Designing a minibinder for a thioesterase superfamily protein from Thermoproteaceae

Target sequence: MGVIYFARYFVYADEAITSFMKERDIDIVKLEKEGIYFAVASAHCDYEKPIKYSDNCLVKVQVSRIGNTSVTFNFEIMANNEVVANGYIVYVLIDKEGKKKQLPGEIRKSLVKS

Starting binder sequence: SIVEKLKKRAKELAEIIKKAGPDKLDPRNGIQFIVTIDNLFEYDPELAKKYFKSVKGILQKNSSKMLKKFAKELDEILN

In silico complex, binder last:
Amino acid sequence: MGVIYFARYFVYADEAITSFMKERDIDIVKLEKEGIYFAVASAHCDYEKPIKYSDNCLVKVQVSRIGNTSVTFNFEIMANNEVVANGYIVYVLIDKEGKKKQLPGEIRKSLVKS
Amino acid sequence: SIVEKLKKRAKELAEIIKKAGPDKLDPRNGIQFIVTIDNLFEYDPELAKKYFKSVKGILQKNSSKMLKKFAKELDEILN
């Protein structure tokens, strides 16, 4: 259980970040069909309490940094009005050959929008 | 049922992983698979082991350090 905690938190955070981006007209699935990929370059998670499969969780997401080819999202996972985990995920934009691509201006603009 | 949803998801992700191979696998799918197998293990340990075994070599060879770490940790839990 303990060794898989980060994987569980990552899935929750990644799903919340995907939804956050889709709300801003950044559809990762559509972009992948166009040969544009948001690859996970790194992730970090500090967790305070375990969560169970049946627990209801709320994930807060914020853009914390926008680089030339990357974007970092901070996340906070809450269960029962308590923070149970927080961390960040770094995504790098790449093509299907794995070569880094500069974030398009439309995506950068959408990411800074509150 | 929860168990049938987990079995279906494990099967789908295993096929995605096999089709992609280690170099083209999106680490997200690998991590989702690992969490699905961990959940399935609670209900059907032998099937969880079977699905994991079928793809663990691909997971462990992926370039993502994070995916490789989770795959190693899951392997230790299952075996």

All structures and outcomes here come from prediction rather than measurement, and real binding may differ.

1. Q: Is the F70Y variant going to bind the target worse than the starting design? A: Yes, worse, by prediction. The mutation adds a hydroxyl to an aromatic ring in the binder's helix 4. Neither version can be placed reliably on the target, so no contact explains the drop. The starting design is our reference and stays so until a variant beats it.

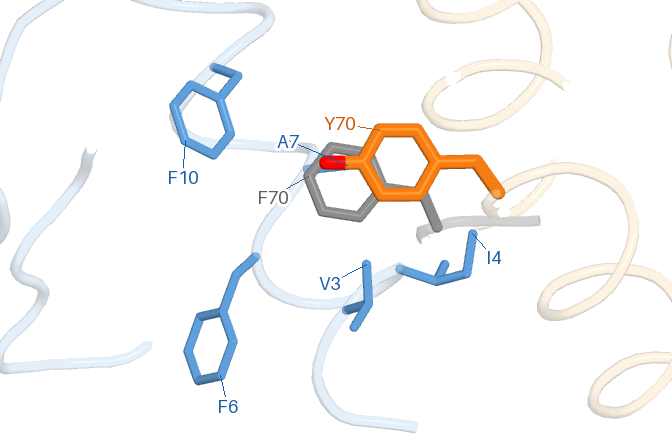
F70Y near target V3, I4 and F6, with the old side chain in gray, the new one in orange and target residues in blue. Dashes in these pictures mark polar contacts in a single prediction; the text counts only contacts that most of the models share.

2. Q: Would R28V be a gain or a loss for binding? A: A predicted loss. A long, positive side chain in binder helix 2 becomes short and nonpolar. The binder's position is uncertain before and after, leaving the cause open.

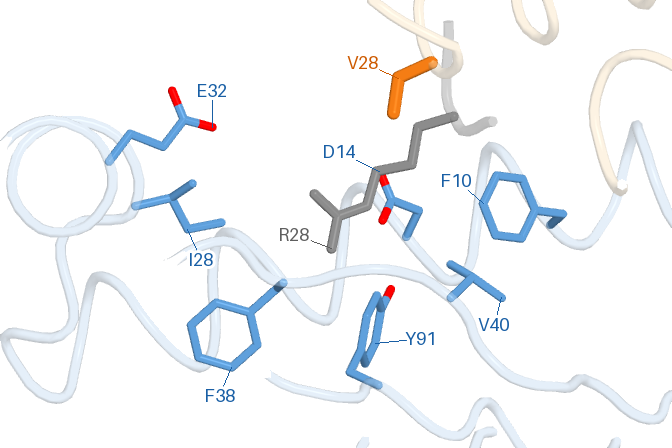
R28V with target D14, F38 and Y91.

3. Q: L6I, R28E and E73D together: good idea or bad idea? A: Bad idea; predicted binding drops. The variant reverses a charge in helix 2 and makes conservative swaps in helices 1 and 4. With no dependable binding mode, their effects cannot be separated.

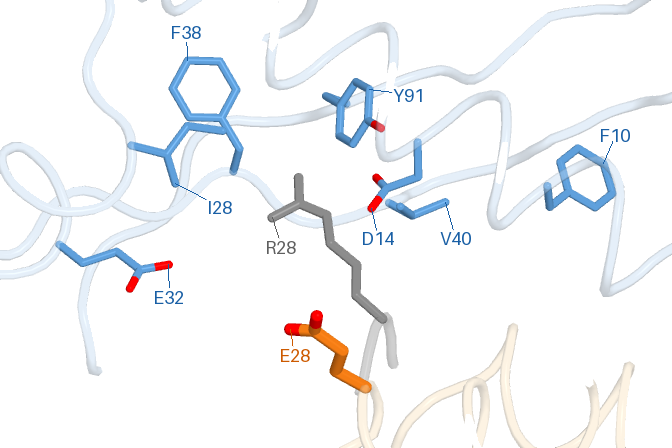
R28E with target D14, E32 and F38.

4. Q: Which tag fits the R28Y variant: better, worse or tie? A: Worse, as modelled. Tyrosine keeps some bulk and can hydrogen-bond, but lacks arginine's charge. There are still no trustworthy contacts to compare.

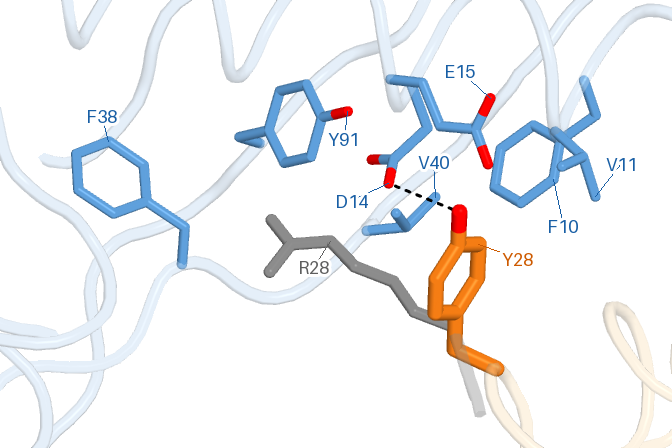
R28Y with target F10, D14 and Y91.

5. Q: Would the L74I variant be a stronger or a weaker candidate? A: Neither; its predicted binding is about equivalent. This swap between hydrophobic isomers in helix 4 leaves the binder's placement unresolved, and it is not kept.

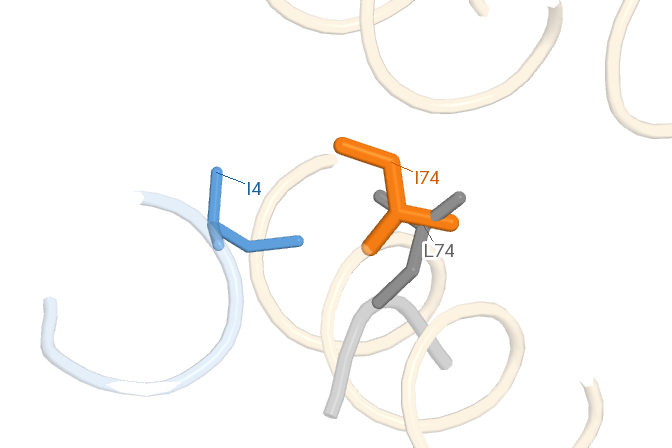
L74I with target I4.

6. Q: Verdict on R28Y with E73K? A: Detrimental, the prediction says. Tyrosine now comes with a charge reversal in helix 4, and no clear binding mode emerges to explain the result. The starting design remains the reference.

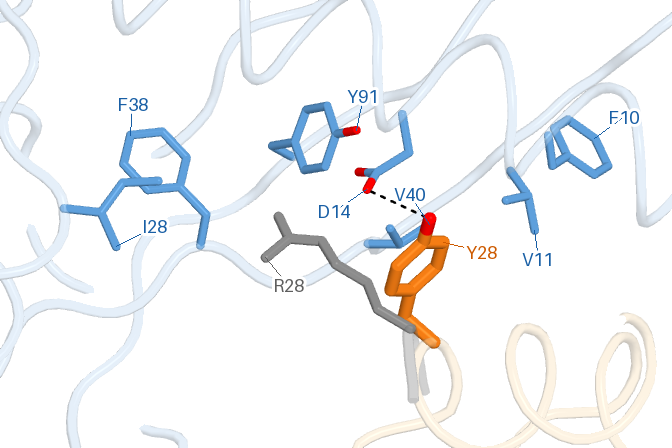
R28Y with target V11, D14 and F38.

7. Q: Is the Q32R variant going to bind the target worse? A: No, it is predicted to bind better. The binder now takes up a well-defined position, with R32 in helix 2 resting against target V11 and forming a salt bridge with target D14. Glutamine is neutral, so the added charge plausibly anchors the helix at this acidic spot. Q32R enters the reference.

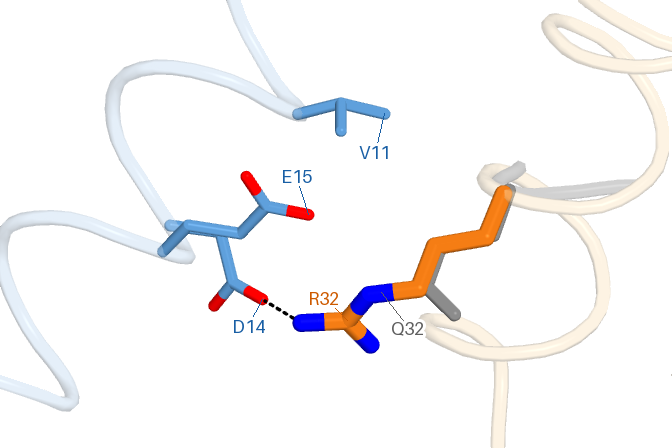
Q32R with target V11, D14 and E15.

8. Q: On this new reference, would R28Y be a gain or a loss? A: A loss in computed binding. In the reference, binder R28 lies against target D14 and Y91, forms a salt bridge with D14 and donates a hydrogen bond to the backbone of target F38. With tyrosine, the binder's placement becomes uncertain again. Arginine's reach and charge seem to matter here, which would also fit the earlier valine and glutamate results.

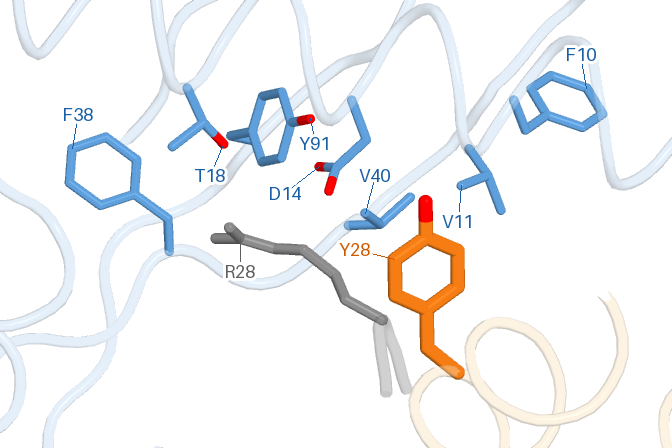
R28Y with target D14, F38 and Y91.

9. Q: N39W with S64D: good idea or bad idea? A: Good idea; predicted affinity rises. In helix 2, N39 hydrogen-bonds to target R8 and touches target Y53, whereas W39 spreads across target R8, I51, K52 and Y53. Binder position 64, in a loop, makes no lasting contact either way. Elsewhere, binder I34 reaches target I4 and binder E42 forms a salt bridge with R8, while binder M66 and F70 leave target F6. The broad indole ring is a plausible source of the gain, though it is not tested alone. Both mutations are kept.

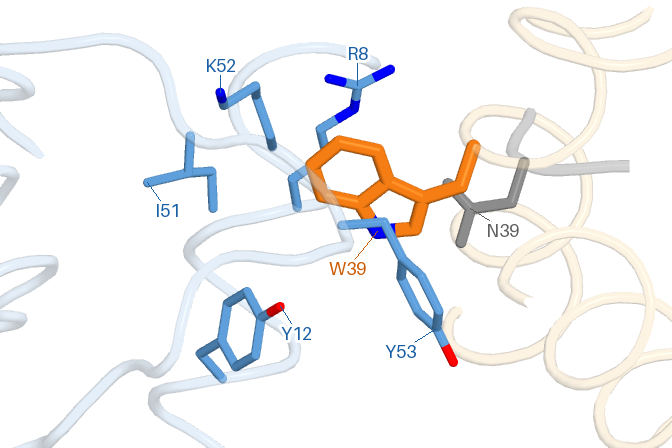
N39W with target R8, I51, K52 and Y53.

10. Q: Which tag fits V35M, D38A and E73Q together: better, worse or tie? A: Better, by a large predicted margin. The binder shifts on the target. In helix 2, V35 touches target A7, R8 and V11, while the longer M35 settles among target V3, F6, A7 and F10. Binder D38 sits by target I4 and pairs with R8; A38 gives up that salt bridge and nestles against V3 and I4. In helix 4, Q73 keeps E73's contact with target V3 but not its hydrogen bonds to the V3 and I4 backbone.

Binder K24 and D26 gain contacts with target Y37, and binder P27 with target I94. Binder L6 leaves target Y53, and binder R32 loses target V11 and a salt bridge with E15. A closer, less charged fit to the hydrophobic patch probably helps, but no single mutation can take the credit. All three join the reference.

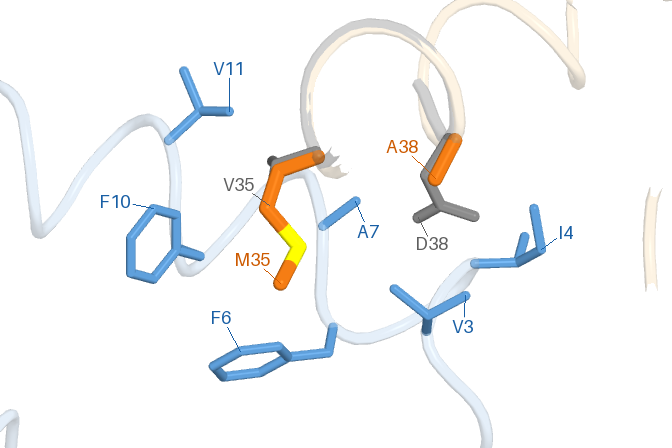
V35M and D38A with target V3, I4, F6, A7 and F10, the old binder laid onto the new pose.

11. Q: Would the variant with R28W, I31R and L74F be a stronger or a weaker candidate? A: Far weaker, according to the prediction. The binder shifts again. W28 lies against target D14, E15 and T18, without R28's salt bridge to D14, hydrogen bond to T18 or contacts with F38 and Y91. Binder R31 retains I31's contacts with target F10 and V40, and adds a salt bridge to D14 and a hydrogen bond to the F38 backbone. Binder L74 only grazes target V3, while F74 meets I4.

Some contacts appear elsewhere, but binder R9, K24 and P27 lose their links to target E15, Y37 and I94. Supplying a salt bridge from another position apparently does not make up for the combined disruption. The reference stands.

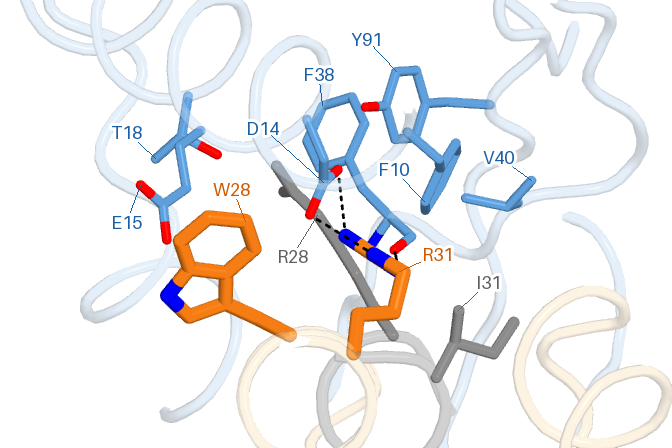
R28W and I31R with target F10, D14, F38 and V40.

12. Q: Verdict on K5F, R9G and W39H? A: Strongly detrimental to predicted binding. The binder no longer finds a reliable position. In the reference, binder K5 has no lasting contact, R9 pairs with target E15, and W39 now covers target R8, V11 and Y12. Glycine removes the charge and may loosen helix 1, while histidine offers a smaller, more polar ring. Any of the three mutations could contribute.

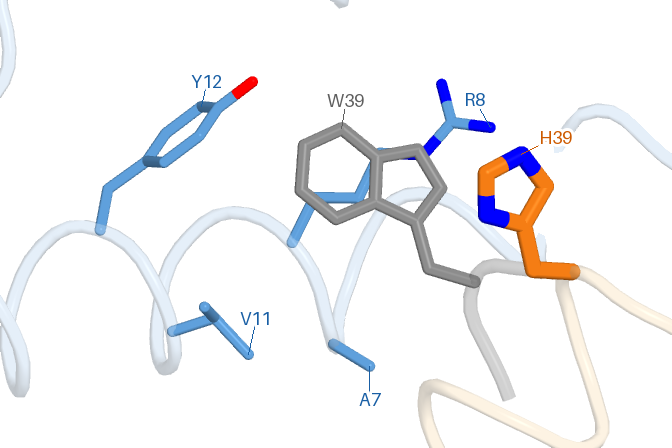
W39H with target R8, V11 and Y12.

13. Q: Is the variant with R28F, R32L and W39E going to bind worse? A: Yes, far worse in the prediction. In the reference, both binder arginines form salt bridges with target D14 and hydrogen bonds with target T18, which phenylalanine and leucine side chains cannot do. Glutamate also removes W39's broad nonpolar surface. The defined binding mode disappears, probably because several helix 2 anchors go at once.

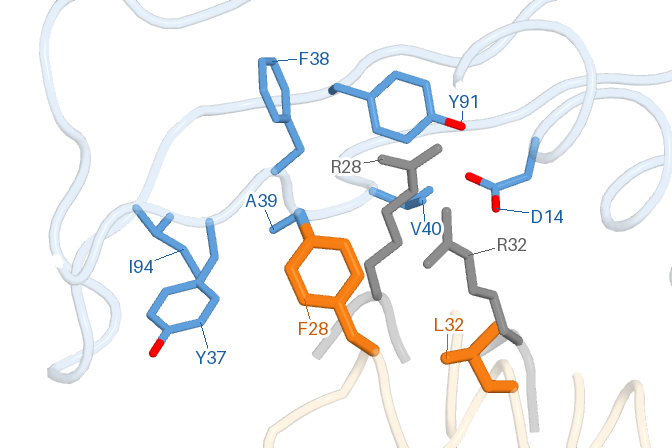
R28F and R32L with target D14, F38 and Y91.

14. Q: Would R9K with E12K be a gain or a loss? A: Neither one, as computed. In helix 1, K9 preserves R9's salt bridge with target E15, and binder position 12 has no persistent contact before or after. The reference is unchanged.

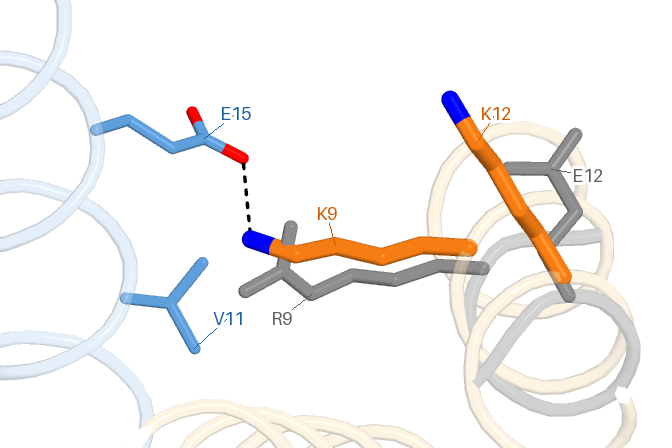
R9K and E12K with target V11 and E15.

15. Q: K5W, A38V and Q73R: good idea or bad idea? A: Bad idea; modelled binding falls. Binder W5 gains a contact with target V11, and V38 adds target A7 to alanine's V3 and I4, but R73 loses glutamine's contact with V3. Binder M66 reaches target A41, while binder I31, M35 and I77 lose target V40, V3 and I4, respectively. Extra bulk may push neighbors off the hydrophobic surface, though the responsible mutation is unclear.

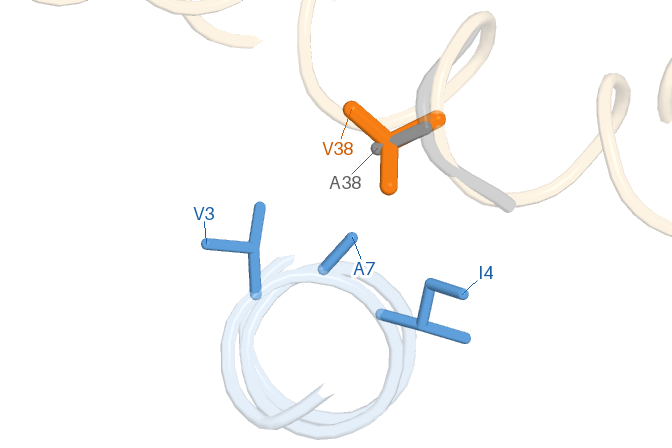
A38V with target V3, I4 and A7.

16. Q: Which tag fits R9K alone: better, worse or tie? A: A predicted tie. Lysine again holds the salt bridge with target E15, and binder M66 picks up target A41 with no evident benefit. Either positive side chain seems to serve, and the reference keeps R9.

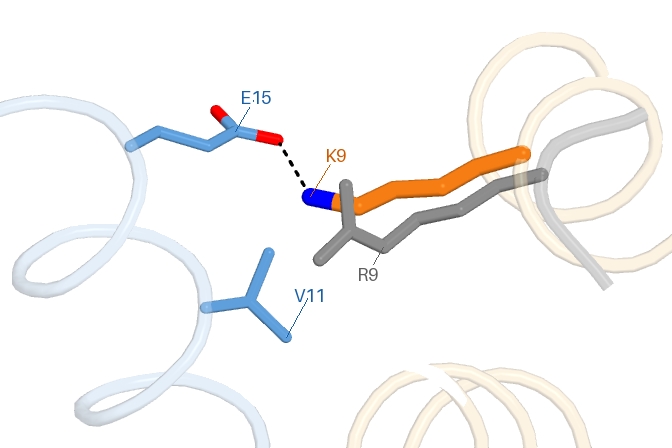
R9K with target V11 and E15.

17. Q: Would the variant with W39E and F70D be a stronger or a weaker candidate? A: It is expected to be much weaker. Binder W39 covers target R8, V11 and Y12, and binder F70 lies against target V3 and F6. With acids in their place, no dependable binding mode remains. Burying charge against nonpolar surface is costly, and the nearby R8 seems unable to compensate.

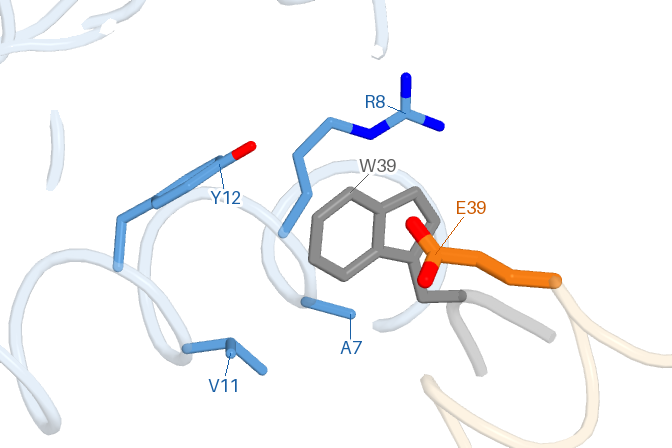
W39E with target R8, V11 and Y12, the variant laid onto the earlier design's pose.

18. Q: Verdict on W39D, Q73K and I77K? A: Severely detrimental, as modelled. Charged side chains replace W39 and the helix 4 residues that touch target V3 (Q73) and I4 (I77), and the binder's placement becomes uncertain. Lost hydrophobic contact is a likely cause. Every variant that replaces W39 fares far worse, although each carries other mutations too.

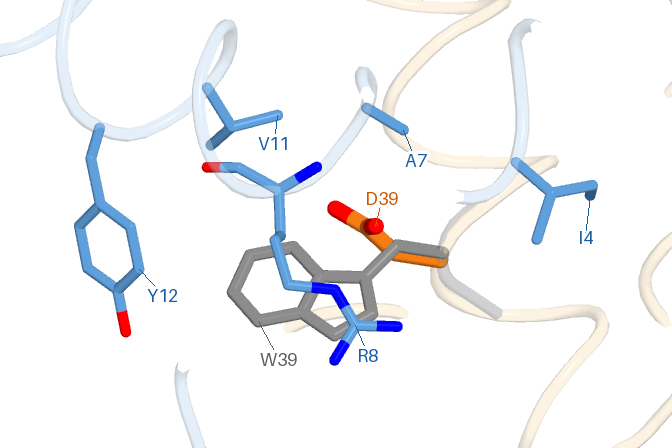
W39D with target R8, V11 and Y12, the variant laid onto the earlier design's pose.

The best design overall is variant 10, carrying Q32R, V35M, D38A, N39W, S64D and E73Q. It is predicted to bind far better than the start, with a confidently modelled interface.

Final binder sequence: SIVEKLKKRAKELAEIIKKAGPDKLDPRNGIRFIMTIAWLFEYDPELAKKYFKSVKGILQKNSDKMLKKFAKQLDEILN

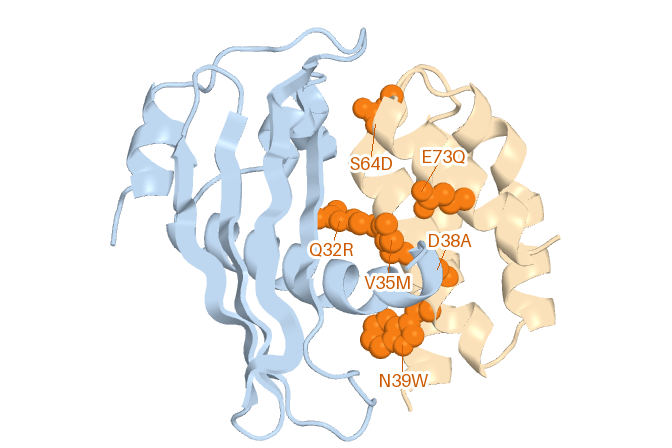
The final complex, with the target in pale blue, the binder in pale orange and side chains that differ from the start as orange spheres.

For this target, the predictions favor an interface carried by binder helix 2, with arginines at 28 and 32 facing target D14 and T18. They favor nonpolar side chains beside these: I31 against target F10 and V40, methionine at 35 among target V3, F6, A7 and F10, a small alanine at 38 by target V3 and I4, and tryptophan at 39 over target R8, V11 and Y12. Most of these preferences are inferred from combined mutations.

In helix 4, binder F70, Q73 and I77 add uncharged cover for the target's V3, I4 and F6 patch. At the edges, arginine or lysine at binder position 9 pairs with target E15, binder E42 pairs with target R8, and binder K24, D26 and P27 meet target Y37. The predictions argue against replacing R28, shrinking or charging position 39, placing charges against the hydrophobic patch, and adding bulk that may displace existing contacts.